Target: Restriction system protein Mrr-like N-terminal domain-containing protein, from Bacteroidota: MPEKAPAVIKGGFRKRSLPMSVDYRPMYKIGLVTLILDMVSSGGKSSLNKLHFFVWSLKSAKNREYIKQIIDSNRTEDIVSWGVEPALNKALLLGVAEGLFQLQNGKYALTQRGKQFAGTIQQDKTLFAPEKQFLAAIGKRTVTEKFMSDLTQKISS

Starting binder, a 91-residue minibinder: HEEEEFTEEELEMLKNYIRFLQEKGQMLKGYIEKKERELIEEEGMSEEEAKERVAEEMRRFGVDIEEEIEEIAEEYAEMSEILEEYLERRR

Predicted complex (target, then binder):
């Protein structure tokens, strides 16, 4: 009998097989990453730091409202530090393996198949509706890689 | 056969993630220290009061400071071990 699942999927980069329990959150996170790359990533590319920022922002209506207030008021020095998301890393590995995402010079981007998948998500009005509304309101020019770098410096200094 | 084989892209993703974890840990610690210092210097809190205030604020956004620091450190150590073992097998 085959003894193991593919290594690239197991606990992100773990060196041994995971239990057969299924973590359904990677499929949801693949959808979120697809939308972030499609809707708020200038040039279609996003650093891992920016992906974590938006995934955290999208976790709840409270986080979305908080981030909008901070951005709209230009009070970025008041923003709370967000946490790390190992499940996001698993979703990125799976998305790359499925040909949806690619890593280029330290940044993630949609492939052509990834852009087609984004189109499918956008056509369904009910799928990711609150997330799409938030990302559309932010747009591609507000949270740039420079914004993220400046924010990271302000938070840690 | 090998237990873990990485494509070149997967290896770069692992290295990128390890760097992110290191930077995130430094950012989180810097944020906590900055906020505590502000409360002590600007509002006259004791160190203990400032630590509790910052911890409470972060919990409002779903971040338990001790758990988050531990999670980052554990993930960093585990990912670093995976990379080191992979590179040793390929020497």
């Amino acid at each position: 009998m085959p003894e193991k699942a593919p290594a690239v999927i197991k606990g992100g980069f773990r060196k041994r097989s995971l239990p057969m329990s299924v973590d359904y959150r990677p499929m949801y996170k693949i959808g979120l990453v697809t939308l972030i790359l499609d809707m708020v990533s200038s040039g279609g590319k996003s650093s891992l730091n920016k992906l974590h920022f938006f995934v955290w922002s999208l976790k709840s209506a409270k986080n979305r409202e908080y981030i909008k207030q901070i951005i709209d008021s230009n009070r970025t020095e008041d923003i709370v530090s967000w946490g790390v998301e190992p499940a996001l890393n698993k979703a990125l590995l799976l998305g790359v393996a499925e040909g949806l995402f690619q890593l280029q010079n330290g940044k993630y981007a949609l492939t052509q198949r990834g852009k087609q998948f984004a189109g499918t998500i956008q056509q369904d009005k009910t799928l990711f509706a609150p997330e799409k509304q938030f990302l559309a309101a932010i747009g591609k020019r507000t949270v740039t890689e420079k914004f993220m770098s400046d924010l990271t410096q302000k938070i840690s200094s | 056969h090998e237990e873990e084989e990485f494509t070149e892209e997967e290896l770069e993703m692992l290295k990128n993630y390890i760097r992110f974890l290191q930077e995130k840990g430094q950012m989180l610690k810097g944020y906590i220290e900055k906020k505590e210092r502000e409360l002590i210097e600007e509002e006259g809190m004791s160190e203990e009061e400032a630590k509790e205030r910052v911890a409470e604020e972060m919990r409002r956004f779903g971040v338990d400071i001790e758990e988050e620091i531990e999670e980052i450190a554990e993930e960093y150590a585990e990912m670093s071990e995976i990379l080191e073992e992979y590179l040793e097998r390929r020497r």

Every structure and every effect described here was computed, with each effect read from a structure prediction model's score for the interface, and nothing was measured.

## Trial 1: position 78

The mutation was glutamate 78 to proline, in helix 3 of the starting design, which served as the first template. The mutant was predicted to show far weaker binding than the template. Glu78 had formed a salt bridge with the target's Arg14. With proline there, the model could not place the binder with any confidence, so there are no new contacts to compare. Proline carries no charge to pair with Arg14 and tends to break helices, which probably explains the result. Glu78 stayed.

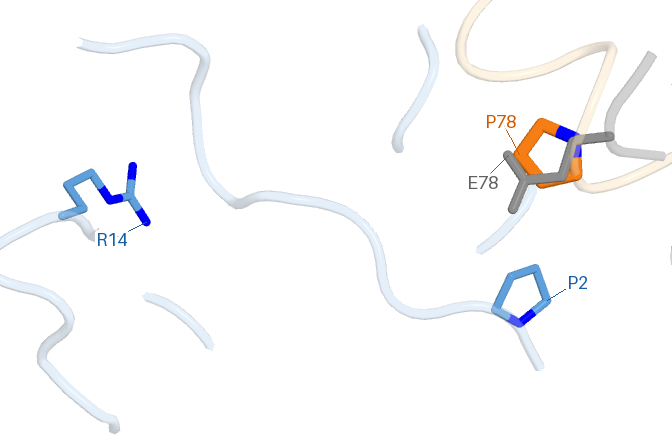
Glutamate 78 to proline, with the old side chain in gray, the new one in orange and target residues Pro2 and Arg14 in blue. The close-ups each come from a single predicted structure, whose polar contacts are dashed; the discussion ignores those that don't recur across predictions.

## Trial 2: positions 3, 16 and 85

Three mutations came together: glutamate 3 to aspartate, asparagine 16 to tyrosine and glutamate 85 to arginine. Introduced into this binder, they were predicted to impair binding severely. This happened even though Tyr16, in helix 1, gained contacts: it hydrogen-bonded to the backbone of the target's Leu48 and Gly106 and packed against Leu48, Leu103, Gly106 and Tyr108, where Asn16 had made only glancing contact. Residue 3 lost its light touch on target Ala7 and Lys10, and residue 85 had no lasting contact either way. The binder also shifted, and its Lys34 lost a hydrogen bond to the backbone of target Lys154. Tyrosine's bulk may have forced that shift, but the trial cannot separate the three mutations. None was kept.

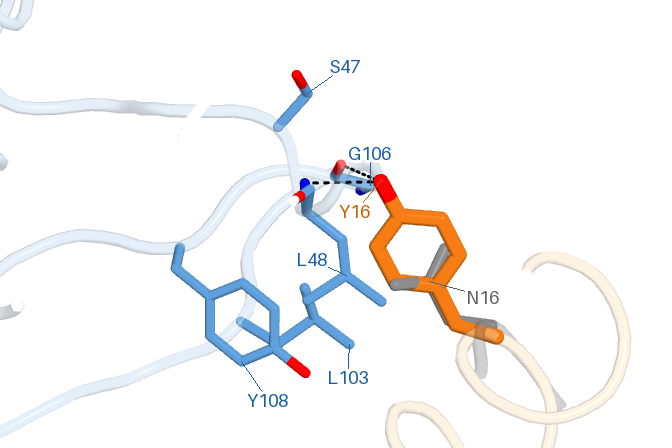
Asparagine 16 to tyrosine, with target residues Ser47, Leu48, Leu103, Gly106 and Tyr108.

## Trial 3: positions 4, 75 and 85

The next mutant combined glutamate 4 to leucine, glutamate 75 to methionine and glutamate 85 to glycine. With these applied to the binder, binding was expected to go down sharply. Yet Met75, in helix 3, packed on the target's Val84 as well as Pro86, where Glu75 had reached only Pro86, and the binder's Met79 newly packed on target Asn89. Residues 4 and 85 had no steady target contact before or after. The contacts therefore do not explain the predicted loss. The template remained the starting design.

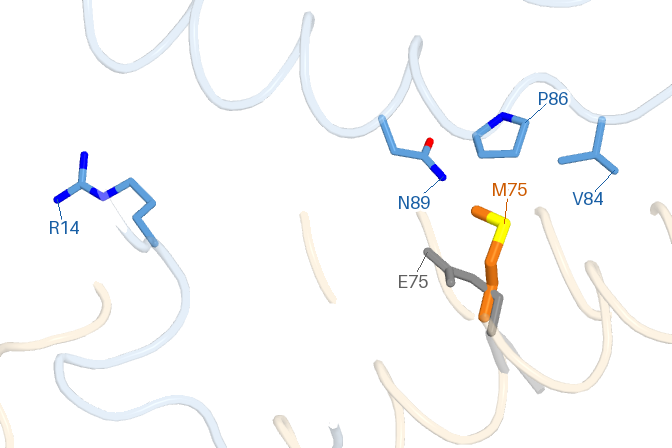
Glutamate 75 to methionine, with target residues Arg14, Val84, Pro86 and Asn89.

## Trial 4: position 81

Here glutamate 81 became leucine, near the end of helix 3. What this mutation did, basically, was boost predicted binding by a clear margin. Neither Glu81 nor Leu81 held a steady contact with the target, and no other contact changed. The interface offers no reason for the gain, which might come from the binder itself. Leu81 was carried forward in the new template.

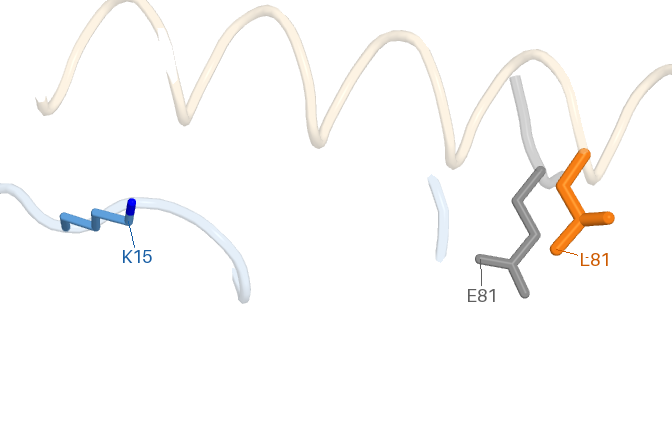
Glutamate 81 to leucine, with target residue Lys15.

## Trial 5: position 61

The mutation was phenylalanine 61 to tyrosine, in helix 2. It rendered the binder much less potent, by prediction, at binding the target. Phe61 had packed on the target's Trp56, Lys62, Tyr66 and Val80; Tyr61 kept only Tyr66 and Val80. Elsewhere, the binder's Met27 lost its packing on target Ser81 and Trp82, and Tyr31 lost Ser81. These losses probably account for the drop, though they do not show why one added hydroxyl should cause them. Phe61 was retained.

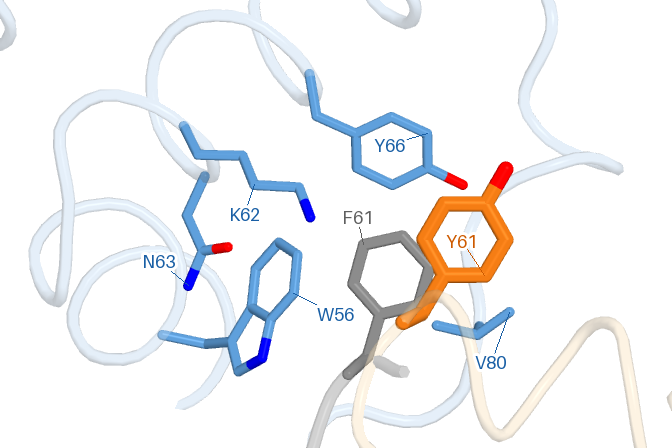
Phenylalanine 61 to tyrosine, with target residues Trp56, Lys62, Asn63, Tyr66 and Val80.

## Trial 6: positions 9, 27 and 71

This mutant carried glutamate 9 to glutamine, methionine 27 to arginine and glutamate 71 to methionine. It was predicted to show weaker binding than the template. Gln9 kept both contacts of Glu9: packing on the target's Val96 and a hydrogen bond to the backbone of Leu103. Met71 packed on target Val84, where Glu71 had only brushed Arg16 and Pro86. Arg27, in helix 1, held on to Trp82 and Thr152 but lost Ser81, Ile155 and Ser156. The binder also shifted. The lost packing at position 27 is a plausible cause, but this trial could not isolate it. All three mutations were dropped.

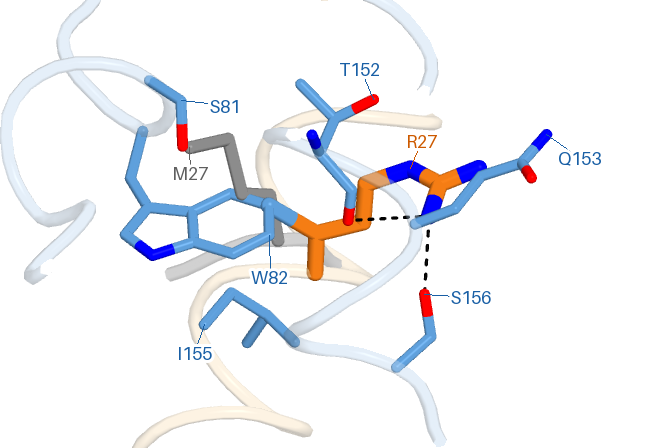
Methionine 27 to arginine, with target residues Ser81, Trp82, Thr152, Gln153, Ile155 and Ser156.

## Trial 7: position 27

Methionine 27 to arginine was now tested alone. Introduced by itself, it was predicted to impair binding badly. Arg27 again kept only the target's Trp82 and Thr152. The pose shifted, the binder's Phe20 lost Val84, and Tyr31 traded Val80 and Ser81 for Ile79. Putting a positive charge in place of a nonpolar side chain probably suits this surface poorly. The predicted loss was larger than in the previous mutant, so one or both of its companions may have softened the damage there. Met27 stayed.

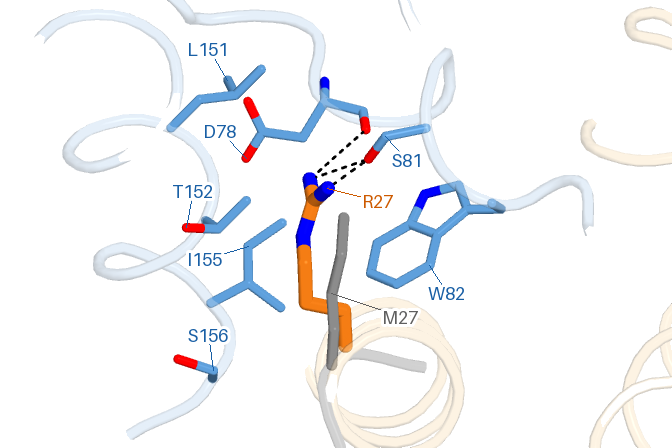
Methionine 27 to arginine as a single mutation, with target residues Asp78, Ser81, Trp82, Leu151, Thr152, Ile155 and Ser156.

## Trial 8: positions 37, 74 and 78

The mutations were arginine 37 to leucine, glutamate 74 to lysine and glutamate 78 to aspartate. With all three applied, binding was expected to go down by a large amount. Glu74 had formed a salt bridge with the target's Lys15, and Lys74 made no steady contact. Arg37 had only grazed target Ser157, and Leu37 lost even that. Residue 78 had no steady contact in either version. The pose moved, costing the binder's Phe20, Lys24 and Met27 their packing on Val84, Gly83 and Ser81 respectively. Lysine facing lysine would repel, a likely contributor, but the three effects were not separated. The template was unchanged.

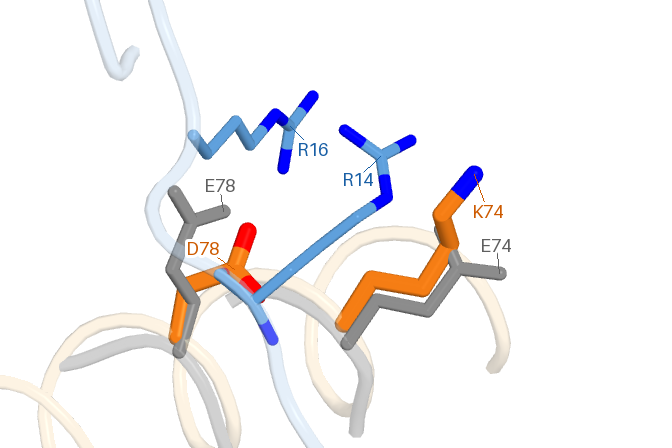
Glutamate 78 to aspartate and glutamate 74 to lysine, with the old binder laid onto the new pose and target residues Arg14 and Arg16.

## Trial 9: positions 9, 24 and 31

Three helix 1 residues changed: glutamate 9 to methionine, lysine 24 to threonine and tyrosine 31 to asparagine. What they did together, basically, was reduce predicted binding drastically. Met9 packed on the target's Leu103 but lost Val96 and the hydrogen bond to the Leu103 backbone. Lys24 had hydrogen-bonded to the backbone of Trp82 and packed on Trp82, Gly83 and Val84; Thr24 only grazed Asn49 and Trp82. Tyr31's packing on Val80, Ser81 and Ile155 gave way to faint touches by Asn31. The binder's Lys34 also let go of target Lys154 and Ser157. Threonine and asparagine are probably too small to replace what was there. None of the three was kept.

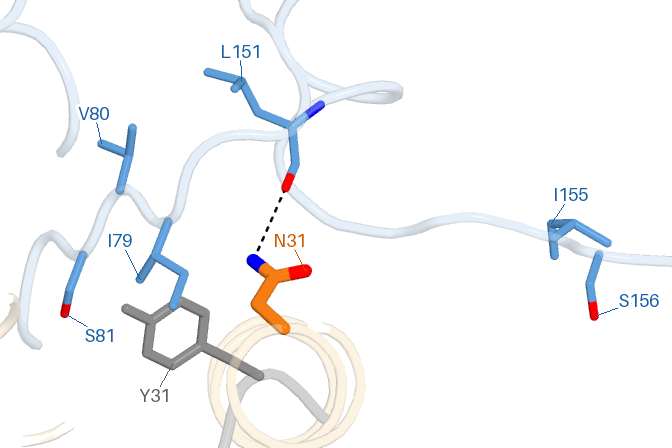
Tyrosine 31 to asparagine, with target residues Ile79, Val80, Ser81, Leu151, Ile155 and Ser156.

## Trial 10: position 16

Asparagine 16 to aspartate was tested alone. It rendered the binder less potent, by prediction, at binding the target. Asn16 had lightly touched the target's Leu48, Leu103, Gly106 and Tyr108; Asp16 touched only Leu48 and Tyr108. The binder's Met13 gained Leu92, while Met27 lost Ser81. A negative charge beside these uncharged residues is probably unwelcome. Asn16 remained.

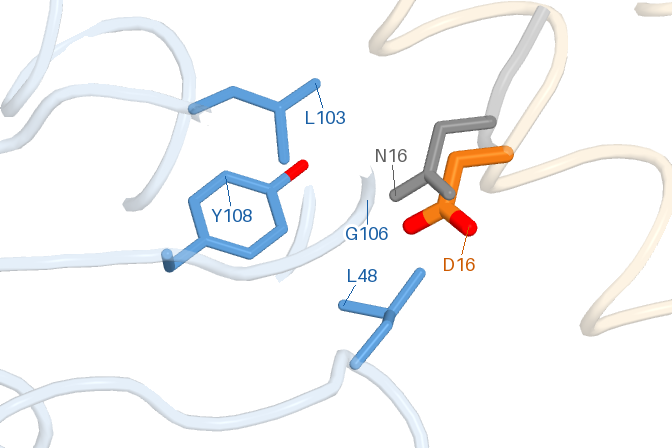
Asparagine 16 to aspartate, with target residues Leu48, Leu103, Gly106 and Tyr108.

## Trial 11: positions 61, 68 and 71

This mutant joined phenylalanine 61 to tyrosine, glutamate 68 to glutamine and glutamate 71 to methionine. It was predicted to show clearly stronger binding than the template. The backbone of Tyr61 hydrogen-bonded to the target's Trp56, and its side chain packed on Lys62, Tyr66 and Val80. Gln68 kept Glu68's packing on Gly83 and hydrogen bond to the Val84 backbone. Met71 packed on Pro86, a sensible match of nonpolar surfaces. The binder's Arg60 and Val63 also gained packing, on Lys62 and Trp82. Since tyrosine 61 alone had scored far worse on this same template, the predicted gain must depend on its companions. All three mutations joined Leu81 in the new template.

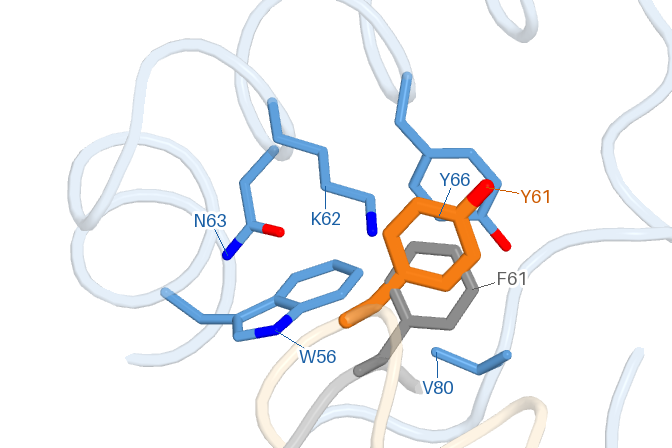
Phenylalanine 61 to tyrosine in the triple mutant, with target residues Trp56, Lys62, Asn63, Tyr66 and Val80.

## Trial 12: positions 27, 57 and 71

The mutations were methionine 27 to glutamate, glutamate 57 to phenylalanine and methionine 71 to phenylalanine. Introduced together, they were predicted to have almost no effect on binding. Glu27 hydrogen-bonded to the target's Ser81 but kept packing only on Ile155. Phe57 packed on Val80, which Glu57 had barely met, and Phe71 reached Val84 as well as Pro86. The added aromatic packing may have offset the loss around position 27. With no predicted gain, the template stayed as it was.

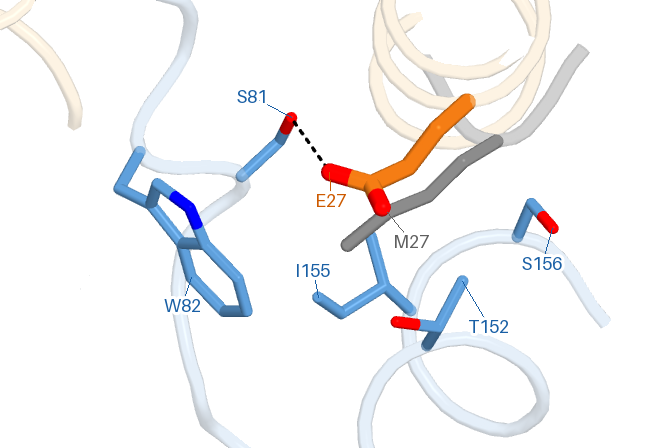
Methionine 27 to glutamate, with target residues Ser81, Trp82, Thr152, Ile155 and Ser156.

## Trial 13: positions 21, 60 and 61

This mutant carried leucine 21 to phenylalanine, arginine 60 to phenylalanine and tyrosine 61 to phenylalanine. With these applied, binding was expected to go down steeply. Phe21 packed on the target's Val84, which Leu21 had barely touched. Phe60 kept its packing and backbone hydrogen bond to Lys62, and removed a like charge. Phe61 regained Trp56 but lost packing on Lys62. Farther away, the binder's Met27, Lys34 and Glu75 lost Ser81, Ser157 and Pro86. Those losses may matter, but the local contacts do not explain so large a predicted drop. The template kept Leu21, Arg60 and Tyr61.

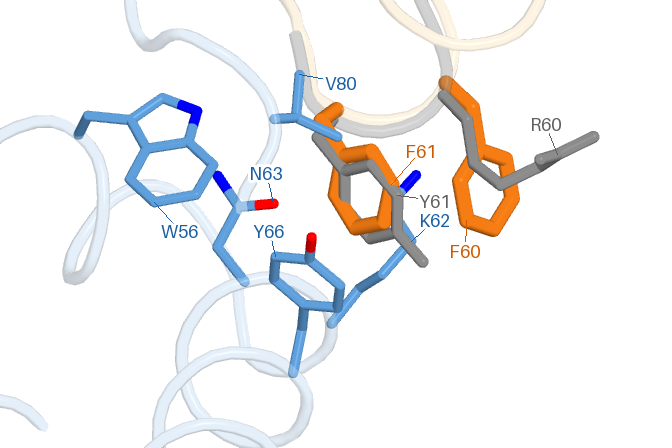
Tyrosine 61 to phenylalanine and arginine 60 to phenylalanine, with target residues Trp56, Lys62, Asn63, Tyr66 and Val80.

## Trial 14: position 20

Phenylalanine 20 to asparagine was a single mutation in helix 1. What it did, basically, was reduce predicted binding severely. Phe20 had packed on the target's Leu48, Asn49, His52 and Val84. With Asn20, the model no longer settled on a trustworthy pose. A small polar side chain probably cannot replace an aromatic ring against Leu48 and Val84. Phe20 was kept.

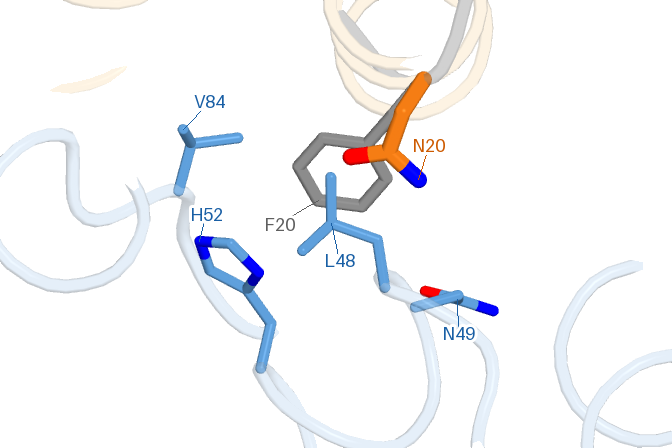
Phenylalanine 20 to asparagine, with the variant laid onto the earlier design's pose and target residues Leu48, Asn49, His52 and Val84.

## Trial 15: positions 12, 71 and 72

The mutations were glutamate 12 to aspartate, methionine 71 to aspartate and isoleucine 72 to lysine. Together they rendered the binder far less potent, by prediction, at binding the target. Met71 had packed on the target's Pro86 and Ile72 on Val84, while Glu12 only brushed Leu103. The mutant had no reliably predicted pose. Placing charges against Pro86 and Val84 is a likely cause, though the mutations were not tested apart. All three were discarded.

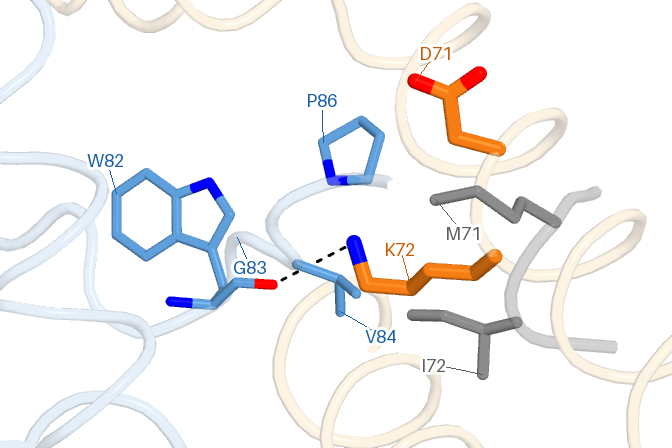
Isoleucine 72 to lysine and methionine 71 to aspartate, with target residues Trp82, Gly83, Val84 and Pro86.

## Trial 16: position 71

Methionine 71 to glutamate restored the original residue while leaving the rest of the template alone. The mutant was predicted to show weaker binding than the template. Glu71 still packed on the target's Pro86; the binder's Lys24 gained Gly83, and Arg60 lost its packing on Lys62. A charged side chain is probably a poorer partner for proline than methionine is. Met71 stayed.

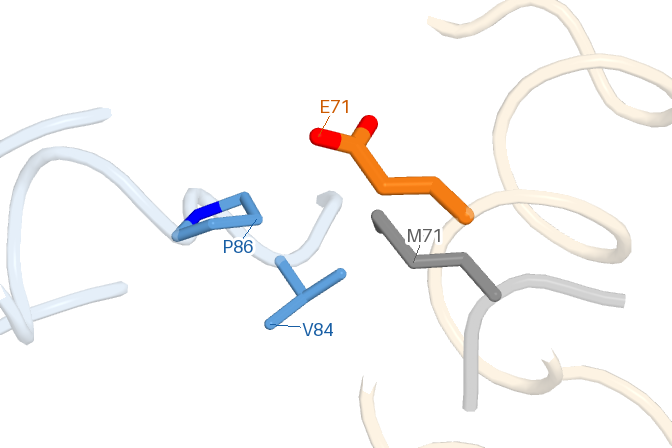
Methionine 71 to glutamate, with target residues Val84 and Pro86.

## Trial 17: position 12

Glutamate 12 to leucine was tested alone in helix 1. Introduced into this binder, it was predicted to have next to no effect on binding. Both Glu12 and Leu12 barely met the target's Leu103, so there was little contact to gain or lose. Glu12 was kept.

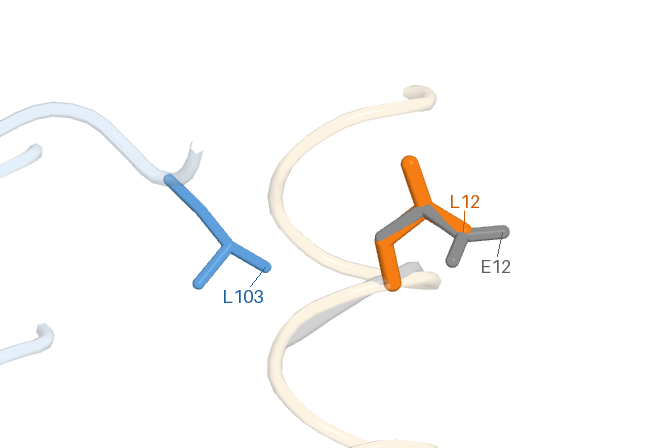
Glutamate 12 to leucine, with target residue Leu103.

## The best design

The best design was the template set in trial 11. It differed from the start by Tyr61, Gln68, Met71 and Leu81, and was predicted to bind far better.

Final binder: HEEEEFTEEELEMLKNYIRFLQEKGQMLKGYIEKKERELIEEEGMSEEEAKERVAEEMRRYGVDIEEQIEMIAEEYAEMSLILEEYLERRR

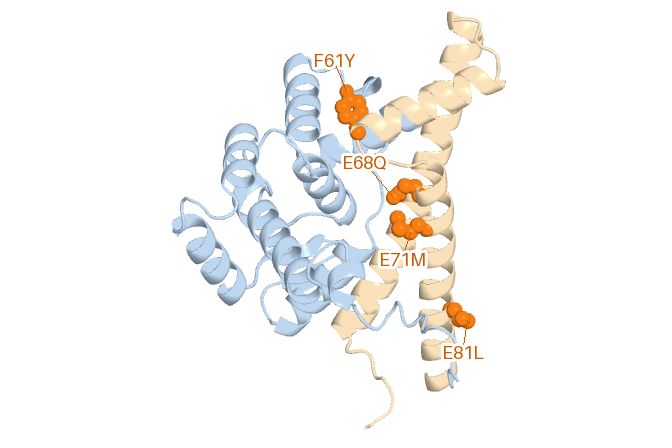
The whole final complex, with the target in pale blue, the binder in pale orange and the side chains that differ from the start as orange spheres.

## What this target wants from a binder

The predictions favor a nonpolar spine along helix 1. Phe20, against the target's Leu48, Asn49, His52 and Val84, has the clearest support: asparagine there cost the confident pose. Met27 sits among Ser81, Trp82, Thr152, Ile155 and Ser156, and arginine is best avoided there. Glutamate was tolerated, but only alongside two added phenylalanines. Met13 and Tyr17 also pack on the target but were never varied.

Around this spine, long side chains seem useful. Glu9 and Lys24 hydrogen-bond to the target's backbone, and Tyr31 packs on Val80, Ser81 and Ile155. Replacing all three together was predicted to be very costly, though their separate shares are unknown. At position 16, asparagine is favored over aspartate; tyrosine failed only in company. Position 12 tolerates either glutamate or leucine.

On helix 3, position 71 favors methionine over glutamate beside Pro86, and Ile72 suits Val84, where a charge looks risky. An acid at position 74 can pair with Lys15, though its value was not isolated. Proline at position 78 should be avoided. Leucine at 81 helped without touching the target, a reminder that not every predicted gain comes from contact.

Position 61 needs an aromatic side chain, judging by its packing, but the choice depends on context: tyrosine alone was predicted to hurt, yet it belonged to the best combination. It is safest to test it with its neighbors.